# A helical minibinder against NPC intracellular cholesterol transporter 2

The target is NPC intracellular cholesterol transporter 2.

Target sequence: MRFLAATFLLLALSTAAQAEPVQFKDCGSVDGVIKEVNVSPCPTQPCQLSKGQSYSVNVTFTSNIQSKSSKAVVHGILMGVPVPFPIPEPDGCKSGINCPIQKDKTYSYLNKLPVKSEYPSIKLVVEWQLQDDKNQSLFCWEIPVQIVSHL

Starting binder sequence: SEEKKQKVIDKYGKLIHKVFLKIADSDSEKDLSKLKKKLRRLVREFLRTVKKEFPKEDQDEIAIRLGFIAASGQ

The predicted pose of the binder on its target:
């Protein structure tokens, strides 16, 4: 019993150590349904984004429409002011999605979020949209983050 | 032209970066309120300038490039 209980606790800790989906606010996913958002590493929310590190973003979503294209539009919201936020690849069709996007199909959107050492140490909300060929959001999600100098 | 793009991106990117640095250093709600108003004004001026001076197909590229300079100062 005690050995089995210790084994269960270790398995539970191991499962908790895997990347869990982040809690997010849906900001208008009118043409799709978000299944989950993964930001890695983000062991606790708000995600602490260390300068000089690059973070992985994986969004699983189902499209409600056909679309020939997809385009990422990303903002950092500082005190309610949306400012364009840099991402390495704005074309969603180069970000793990085989375009054209098909109705009722589930996709994995993959991108990186590099945090340069020159970035200021600020709290912001990251708002990430993927727009279809009608400029409507296949997904829109927001998470609070904090850019920090140290882990 | 690329020269015109770079001038607009550098102008607003550097101004916004200065505001970011002041936000990072501020402890005062009064100062943060002033910085919020300034940030909102700069972003609106940038978007208006881009919409007026550049074709629609360039506007997304310019906004992305602004984001890099605003965040990094470079």
């Amino acid at each position: 019993m005690r050995f089995l209980a210790a084994t269960f606790l270790l398995l539970a800790l191991s499962t908790a150590a895997q990347a869990e989906p982040v809690q997010f606010k849906d900001c208008g996913s009118v043409d799709g349904v978000i299944k989950e958002v993964n930001v890695s590493p983000c062991p606790t929310q708000p995600c602490q984004l260390s300068k000089g590190q690059s973070y992985s973003v994986n969004v699983t979503f189902t499209s409600n429409i056909q679309s020939k294209s997809s385009k990422a539009v990303v903002h950092g919201i500082l005190m309610g002011v949306p400012v364009p936020f840099p991402i390495p690849e704005p074309d969603g069709c180069k970000s793990g999605i085989n375009c054209p996007i098909q109705k009722d199909k589930t996709y994995s959107y993959l991108n990186k979020l590099p945090v340069k050492s020159e970035y200021p140490s600020i709290k912001l909300v990251v708002e990430w949209q993927l727009q279809d060929d009608k400029n409507q959001s296949l997904f829109c999600w927001e998470i609070p983050v904090q850019i920090v100098s140290h882990l | 032209s690329e020269e015109k793009k770079q001038k607009v991106i550098d102008k607003y990117g550097k101004l916004i970066h200065k505001v970011f640095l002041k936000i990072a250093d501020s402890d005062s709600e009064k100062d943060l309120s002033k910085l919020k108003k300034k940030l909102r004004r700069l972003v609106r001026e940038f978007l208006r300038t881009v919409k007026k001076e550049f074709p629609k197909e360039d506007q997304d590229e310019i906004a992305i490039r602004l984001g890099f300079i605003a965040a990094s100062g470079q």

Every structure and outcome described here is a computed prediction, and none has been measured.

## Around the target's prolines

The first trial is A24Y. The binder's Ala24, on helix 1, only grazes the target's Pro120, Ser121 and Ile122. The variant ranks far worse than the start, which remains the working design. The model cannot place the mutant reliably, perhaps because a tyrosine ring needs more room than this stretch of the target leaves.

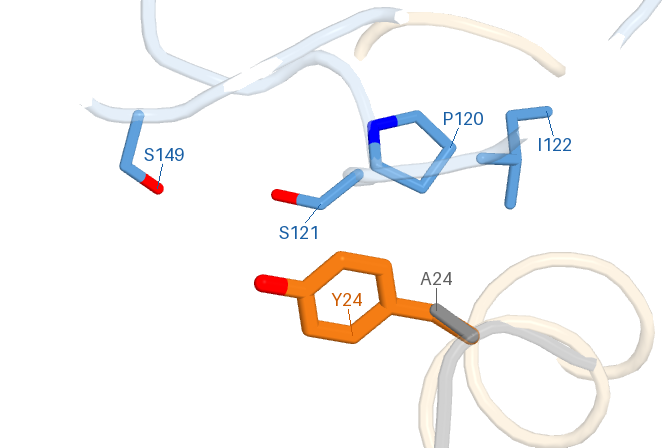
A24Y laid onto the earlier design's pose, with the old side chain gray, the new one orange, and target residues Pro120, Ser121, Ile122 and Ser149 blue. The close-ups each come from a single predicted structure, whose polar contacts are dashed; the text goes by what most predictions agree on, which may be fewer bonds.

L66Y changes a helix 3 leucine that rests against the target's Pro84. The binder is predicted to bind much more weakly, and Leu66 stays. No dependable complex emerges. One possibility is that tyrosine's hydroxyl is poorly accommodated at this nonpolar contact, since burying a polar group without a partner is costly.

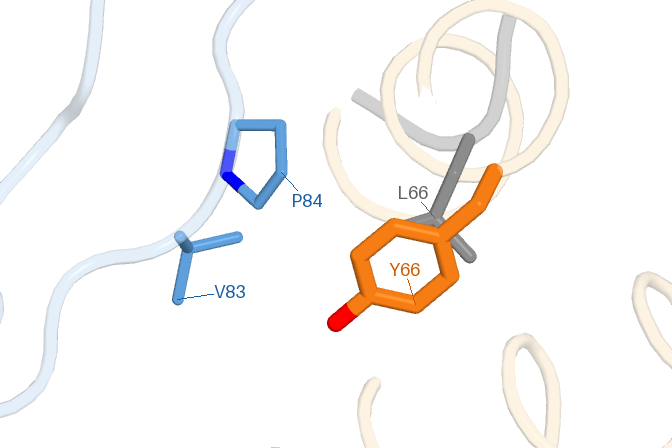
L66Y with target residues Val83 and Pro84.

Back on helix 1, L21Y replaces a leucine in glancing contact with the target's Pro120. This variant ranks worse and is set aside. Its position on the target is uncertain, and so faint an original contact does little to explain the loss.

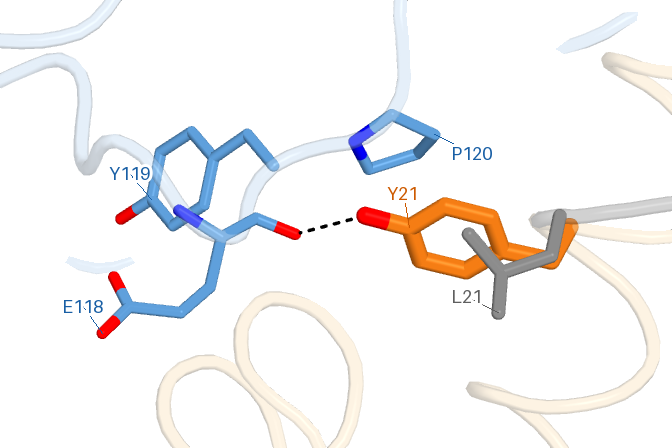
L21Y beside target residues Glu118, Tyr119 and Pro120.

G67F adds an aromatic ring to helix 3, where the binder's Gly67 brushes the target's Pro84 and Pro86. By the model, the result is far less likely to bind, so glycine is retained. The prediction settles on no clear arrangement. Glycine lets a helix approach a surface closely, and a large side chain may hold the two apart.

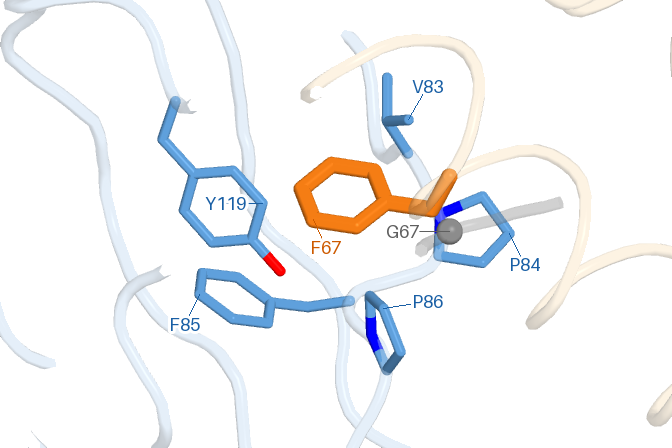
G67F with target residues Val83, Pro84, Phe85, Pro86 and Tyr119.

## Helix 2 and the target's Met79 to Val83

L39I exchanges one isomer for another at the binder's Leu39, which lies against the target's Val81 and Val83. The mutation is expected to hurt badly and is dropped. There are no trustworthy new contacts to inspect. Isoleucine branches closer to the backbone than leucine, so the loss suggests that shape matters here as well as hydrophobicity.

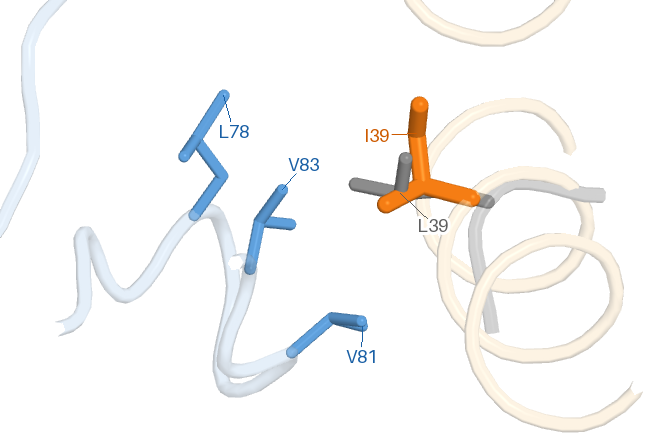
L39I superimposed on the earlier pose, with target residues Leu78, Val81 and Val83.

K36F replaces the binder's Lys36, which leans on the target's Met79. The variant ranks far worse, and lysine stays. Although aromatic rings often pair well with methionine, the model finds no convincing fit. Lysine's flexible chain may cover Met79 while leaving its charge in water, an arrangement a rigid ring cannot copy.

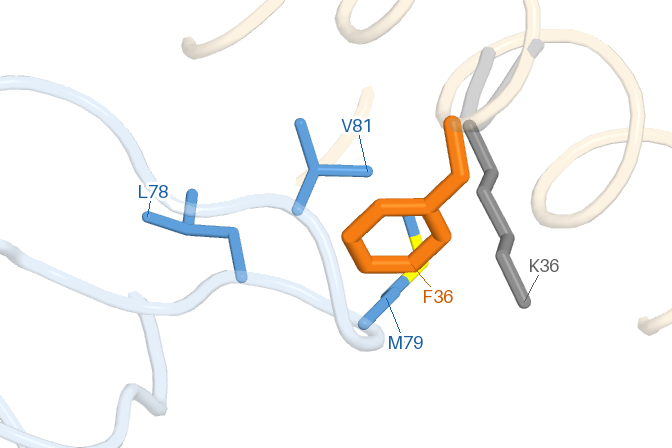
K36F laid onto the earlier pose, near target residues Leu78, Met79 and Val81.

## Along the face of helix 3

D60Q removes the charge from the binder's Asp60, which contacts the target's Lys71 and forms a salt bridge with it. The variant is predicted to bind more tightly and becomes the working design. Gln60 still lies against that lysine, without the salt bridge. An exposed ion pair often gains little over the hydration of its separate charges, and a neutral side chain may be cheaper to bring into this contact.

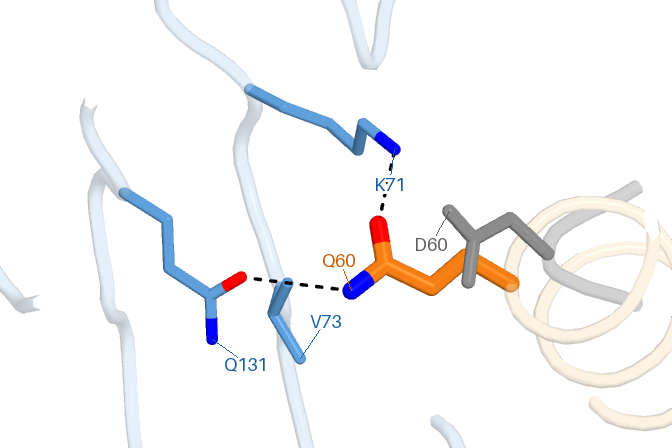
D60Q with target residues Lys71, Val73 and Gln131.

With Gln60 in place, G67M puts a long, flexible side chain at the binder glycine that skims the target's Pro84 and Pro86. It ranks far worse and is not kept. The binder's placement becomes unreliable, as it did with phenylalanine, suggesting that flexibility cannot make up for excess bulk here.

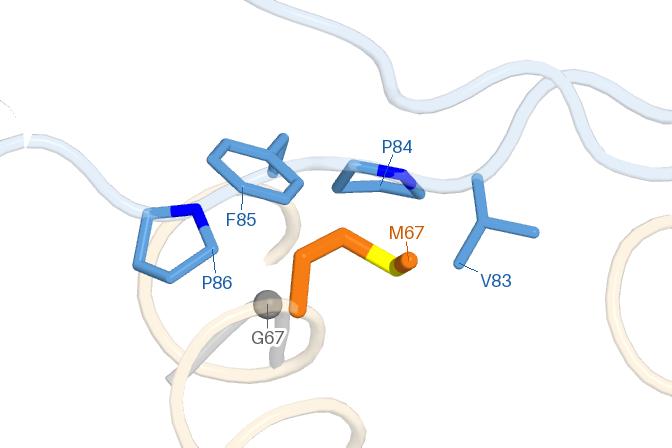
G67M overlaid on the earlier pose, with target residues Val83, Pro84, Phe85 and Pro86.

S72D introduces a negative charge at the binder's Ser72, which touches the target's Tyr119. Predicted binding is much weaker, so serine remains. The model offers no firm geometry. Aspartate might be repelled by the target's nearby Glu118, or might shed water against the tyrosine ring without adequate compensation.

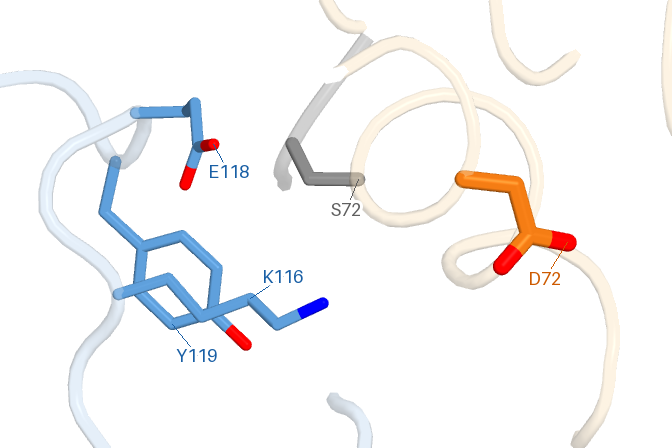
S72D laid onto the earlier pose, beside target residues Lys116, Glu118 and Tyr119.

A71W enlarges the binder's Ala71, which in the working design contacts the target's Tyr119. The variant ranks far better, and the working design now carries D60Q/A71W. Trp71 reaches the target's Gly76, Leu78, Phe85, Pro86, Tyr119, Pro120, Ile122 and Leu124, and forms a hydrogen bond to the backbone of Pro84. The binder's Leu39 also gains contact with the target's Leu78. The indole appears to fill a hydrophobic pocket that alanine left empty, with a backbone partner to satisfy its ring NH.

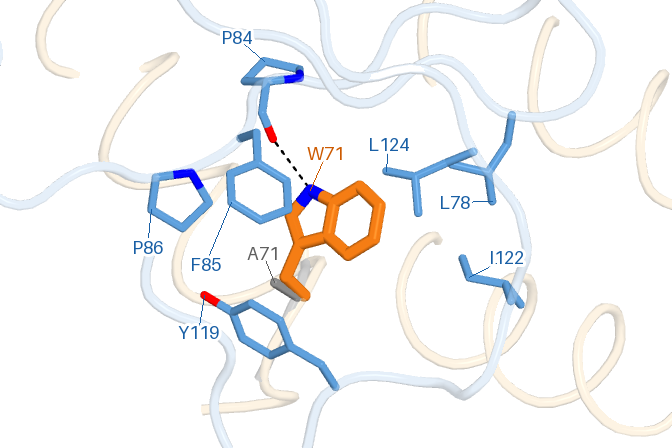
A71W among target residues Leu78, Pro84, Phe85, Pro86, Tyr119, Ile122 and Leu124.

Q60H substitutes an imidazole for the amide of the binder's Gln60, next to the target's Lys71. The ranking is about the same, and the working design keeps glutamine. His60 maintains the lysine contact and adds a hydrogen bond to the backbone of the target's Ala72. That bond may simply replace one to water, for little net gain.

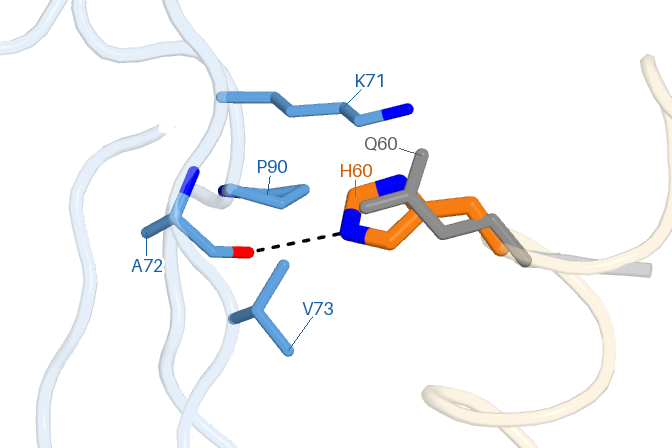
Q60H with target residues Lys71, Ala72, Val73 and Pro90.

Q60N shortens the same binder glutamine, which rests on the target's Lys71, by one methylene. Predicted binding is essentially unchanged, and the mutation is not adopted. Asn60 still reaches the lysine, so the exact length of the amide seems unimportant.

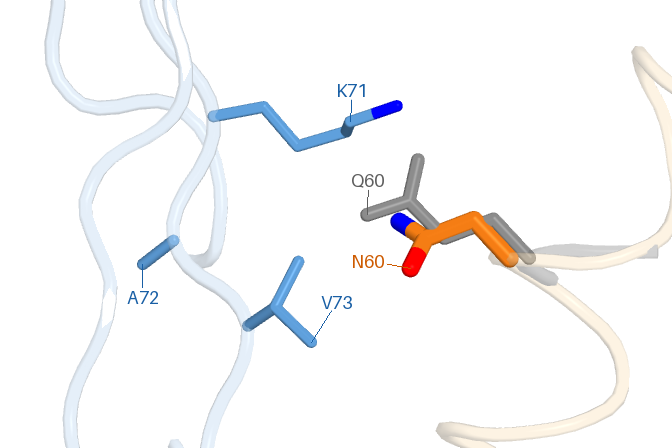
Q60N beside target residues Lys71, Ala72 and Val73.

G67A adds a methyl group where the binder's Gly67 lightly meets the target's Pro84 and Pro86. The variant ranks about level with the working design, which keeps glycine. Ala67 sits against the target's Pro84, Phe85 and Pro86. Elsewhere, the binder's Lys36 gains a hydrogen bond to the target's Met79 backbone, while Trp71 loses touch with the target's Gly76. There seems to be room for a methyl, though not for the larger groups tried earlier.

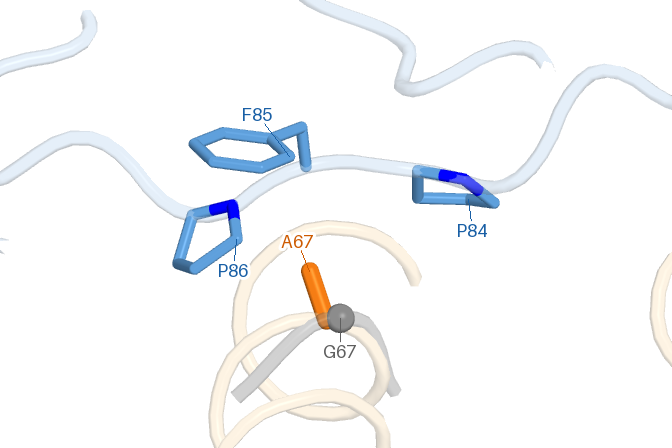
G67A with target residues Pro84, Phe85 and Pro86.

W71F puts a smaller ring in place of the binder's Trp71, which spans the pocket and bonds to the target's Pro84 backbone. By the model, the variant is about as likely to bind, and tryptophan stays. Phe71 contacts the target's Phe85, Pro86, Tyr119 and Leu124, but the hydrogen bond and the remaining pocket contacts disappear, as does the contact of the binder's Leu39 with the target's Leu78. Aromatic filling of the pocket therefore probably explains the gain over alanine better than the hydrogen bond does.

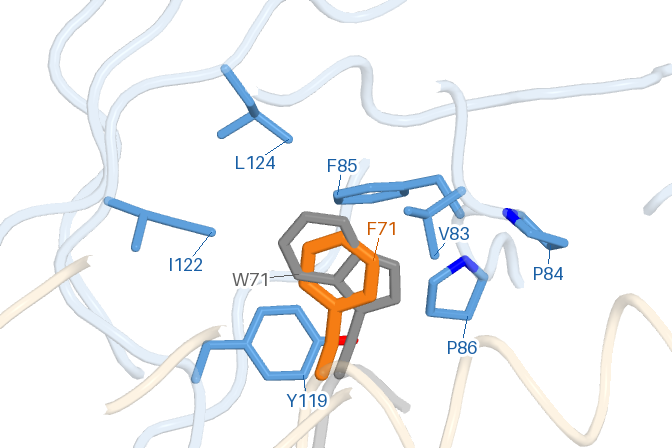
W71F among target residues Val83, Pro84, Phe85, Pro86, Tyr119, Ile122 and Leu124.

## Around the target's Val83 and Lys71

I16R places a charged side chain on helix 1, where the binder's Ile16 just reaches the target's Val83. The mutation is expected to hurt greatly and is discarded. The complex is no longer predicted with any assurance. Arginine may be unwelcome beside this nonpolar surface, or may disturb the packing of the binder's own helices.

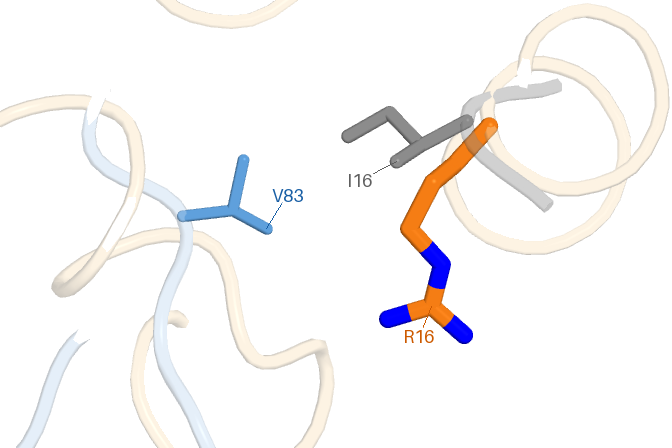
I16R superimposed on the earlier pose, with target residue Val83.

L66F returns to the binder's Leu66 and its contact with the target's Pro84. The ranking hardly moves, and leucine is retained. Phe66 touches both Val83 and Pro84 of the target. The binder's Trp71 also picks up Val83, and its Lys36 bonds to the target's Met79 backbone. Tolerance of this ring points to the hydroxyl as the trouble in L66Y, although that trial lacked D60Q/A71W, so the comparison is imperfect.

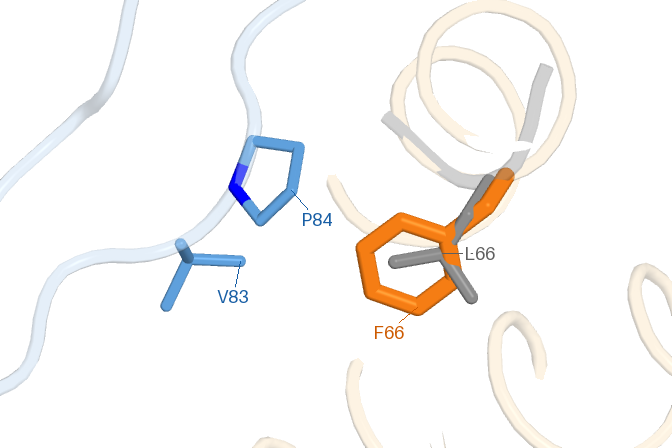
L66F with target residues Val83 and Pro84.

Q60I swaps the binder's polar Gln60, alongside the target's Lys71, for a branched hydrocarbon. It is expected to make little difference and is not carried forward. Ile60 keeps the lysine contact, which suggests that this position does not need a hydrogen-bonding group.

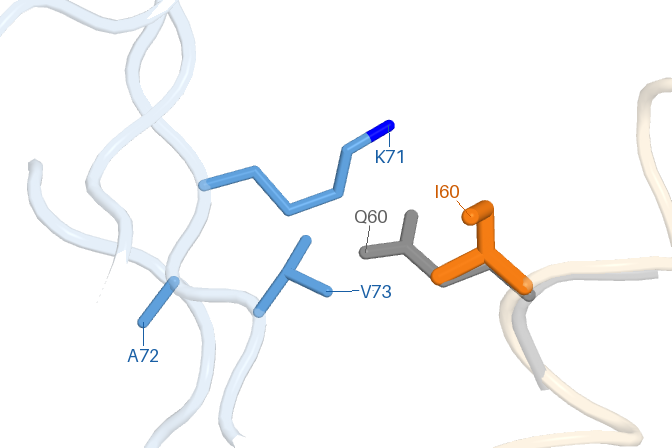
Q60I beside target residues Lys71, Ala72 and Val73.

F20I trims the binder's Phe20, a helix 1 residue that presses against the target's Leu78, Val83 and Pro120. The variant is predicted to bind more tightly and becomes the working design. Of those partners, Ile20 keeps only Leu78. However, the binder's Ile23 and Ala24 now rest on the target's Ile122, and its Ile64 reaches the target's Pro86, while Trp71 gives up Pro86, Pro120 and Ile122. The smaller side chain may let helix 1 settle closer, sharing the packing among more of the binder.

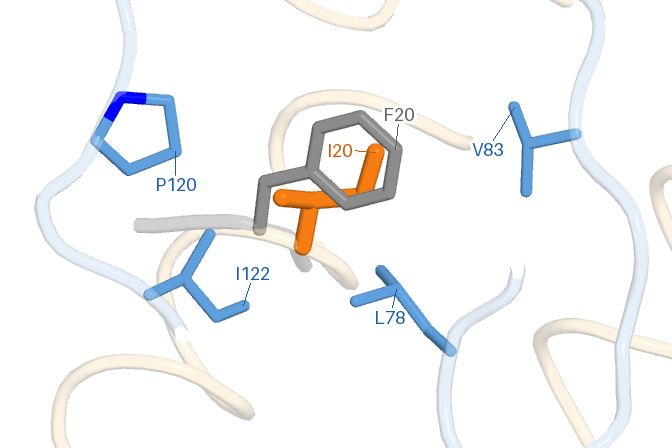
F20I with target residues Leu78, Val83, Pro120 and Ile122.

Q60F replaces the binder's Gln60, which in this working design touches the target's Lys71 and forms a hydrogen bond to its Ala72 backbone. The variant ranks far worse, and glutamine stays. The binder docks differently, with Phe60 against the target's Gly76, Val83, Phe85, Tyr119 and Leu124, in the pocket that held Trp71. The added ring may compete for that pocket and draw the binder into a poorer arrangement.

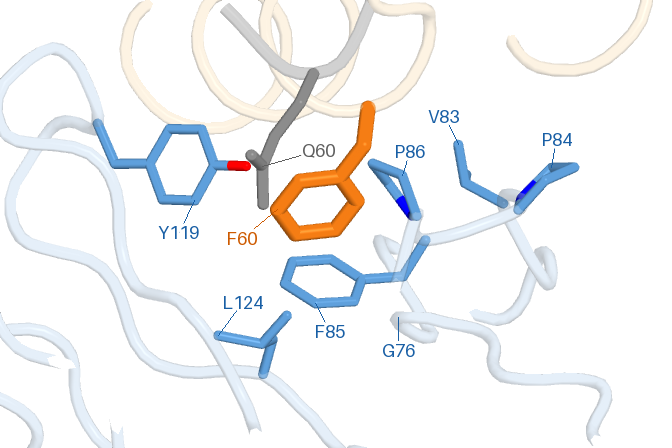
Q60F with the old binder laid onto the new pose, showing target residues Gly76, Val83, Pro84, Phe85, Pro86, Tyr119 and Leu124.

## The interface as a whole

The best design of the series carries F20I/D60Q/A71W. It ranks far better than the start, and its interface is predicted with confidence.

Final binder sequence: SEEKKQKVIDKYGKLIHKVILKIADSDSEKDLSKLKKKLRRLVREFLRTVKKEFPKEDQQEIAIRLGFIAWSGQ

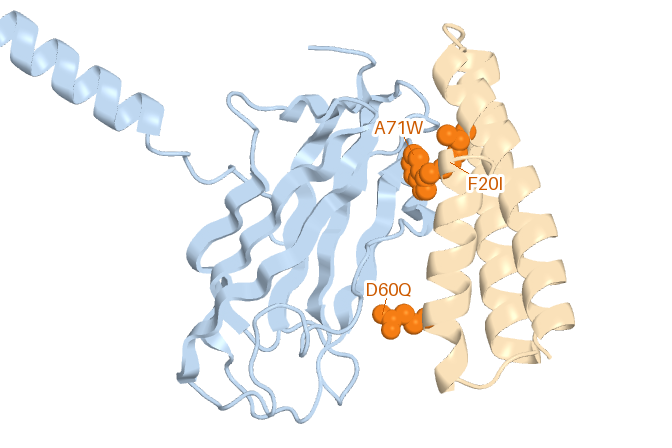
The whole final complex, with the target pale blue, the binder pale orange, and side chains that differ from the start shown as orange spheres.

Above all, the predictions favor an aromatic side chain at binder position 71, in the pocket lined by the target's Phe85, Tyr119 and Leu124. Tryptophan and phenylalanine serve about equally. Around this anchor they favor closely fitted nonpolar packing: isoleucine over phenylalanine at binder position 20 against the target's Leu78, leucine at 39 against Leu78, Val81 and Val83, and leucine or phenylalanine at 66 against Pro84. The binder's Ile23, Leu32 and Lys36 cover the target's Met79.

Where the helices run close to the target, small binder residues are preferred: alanine at 24, glycine or alanine at 67, and serine over aspartate at 72. At binder position 60, neutral glutamine outranks aspartate despite the lost salt bridge, and histidine, asparagine and isoleucine do about as well as glutamine.

The binder changes that the predictions disfavor are bulk at 24 or 67, tyrosine at 21 or 66, arginine at 16, phenylalanine at 36, isoleucine at 39, and a phenylalanine at 60 that may rival the anchor. In these models, filling the pocket and fitting the surface around it count for more than adding polar bonds.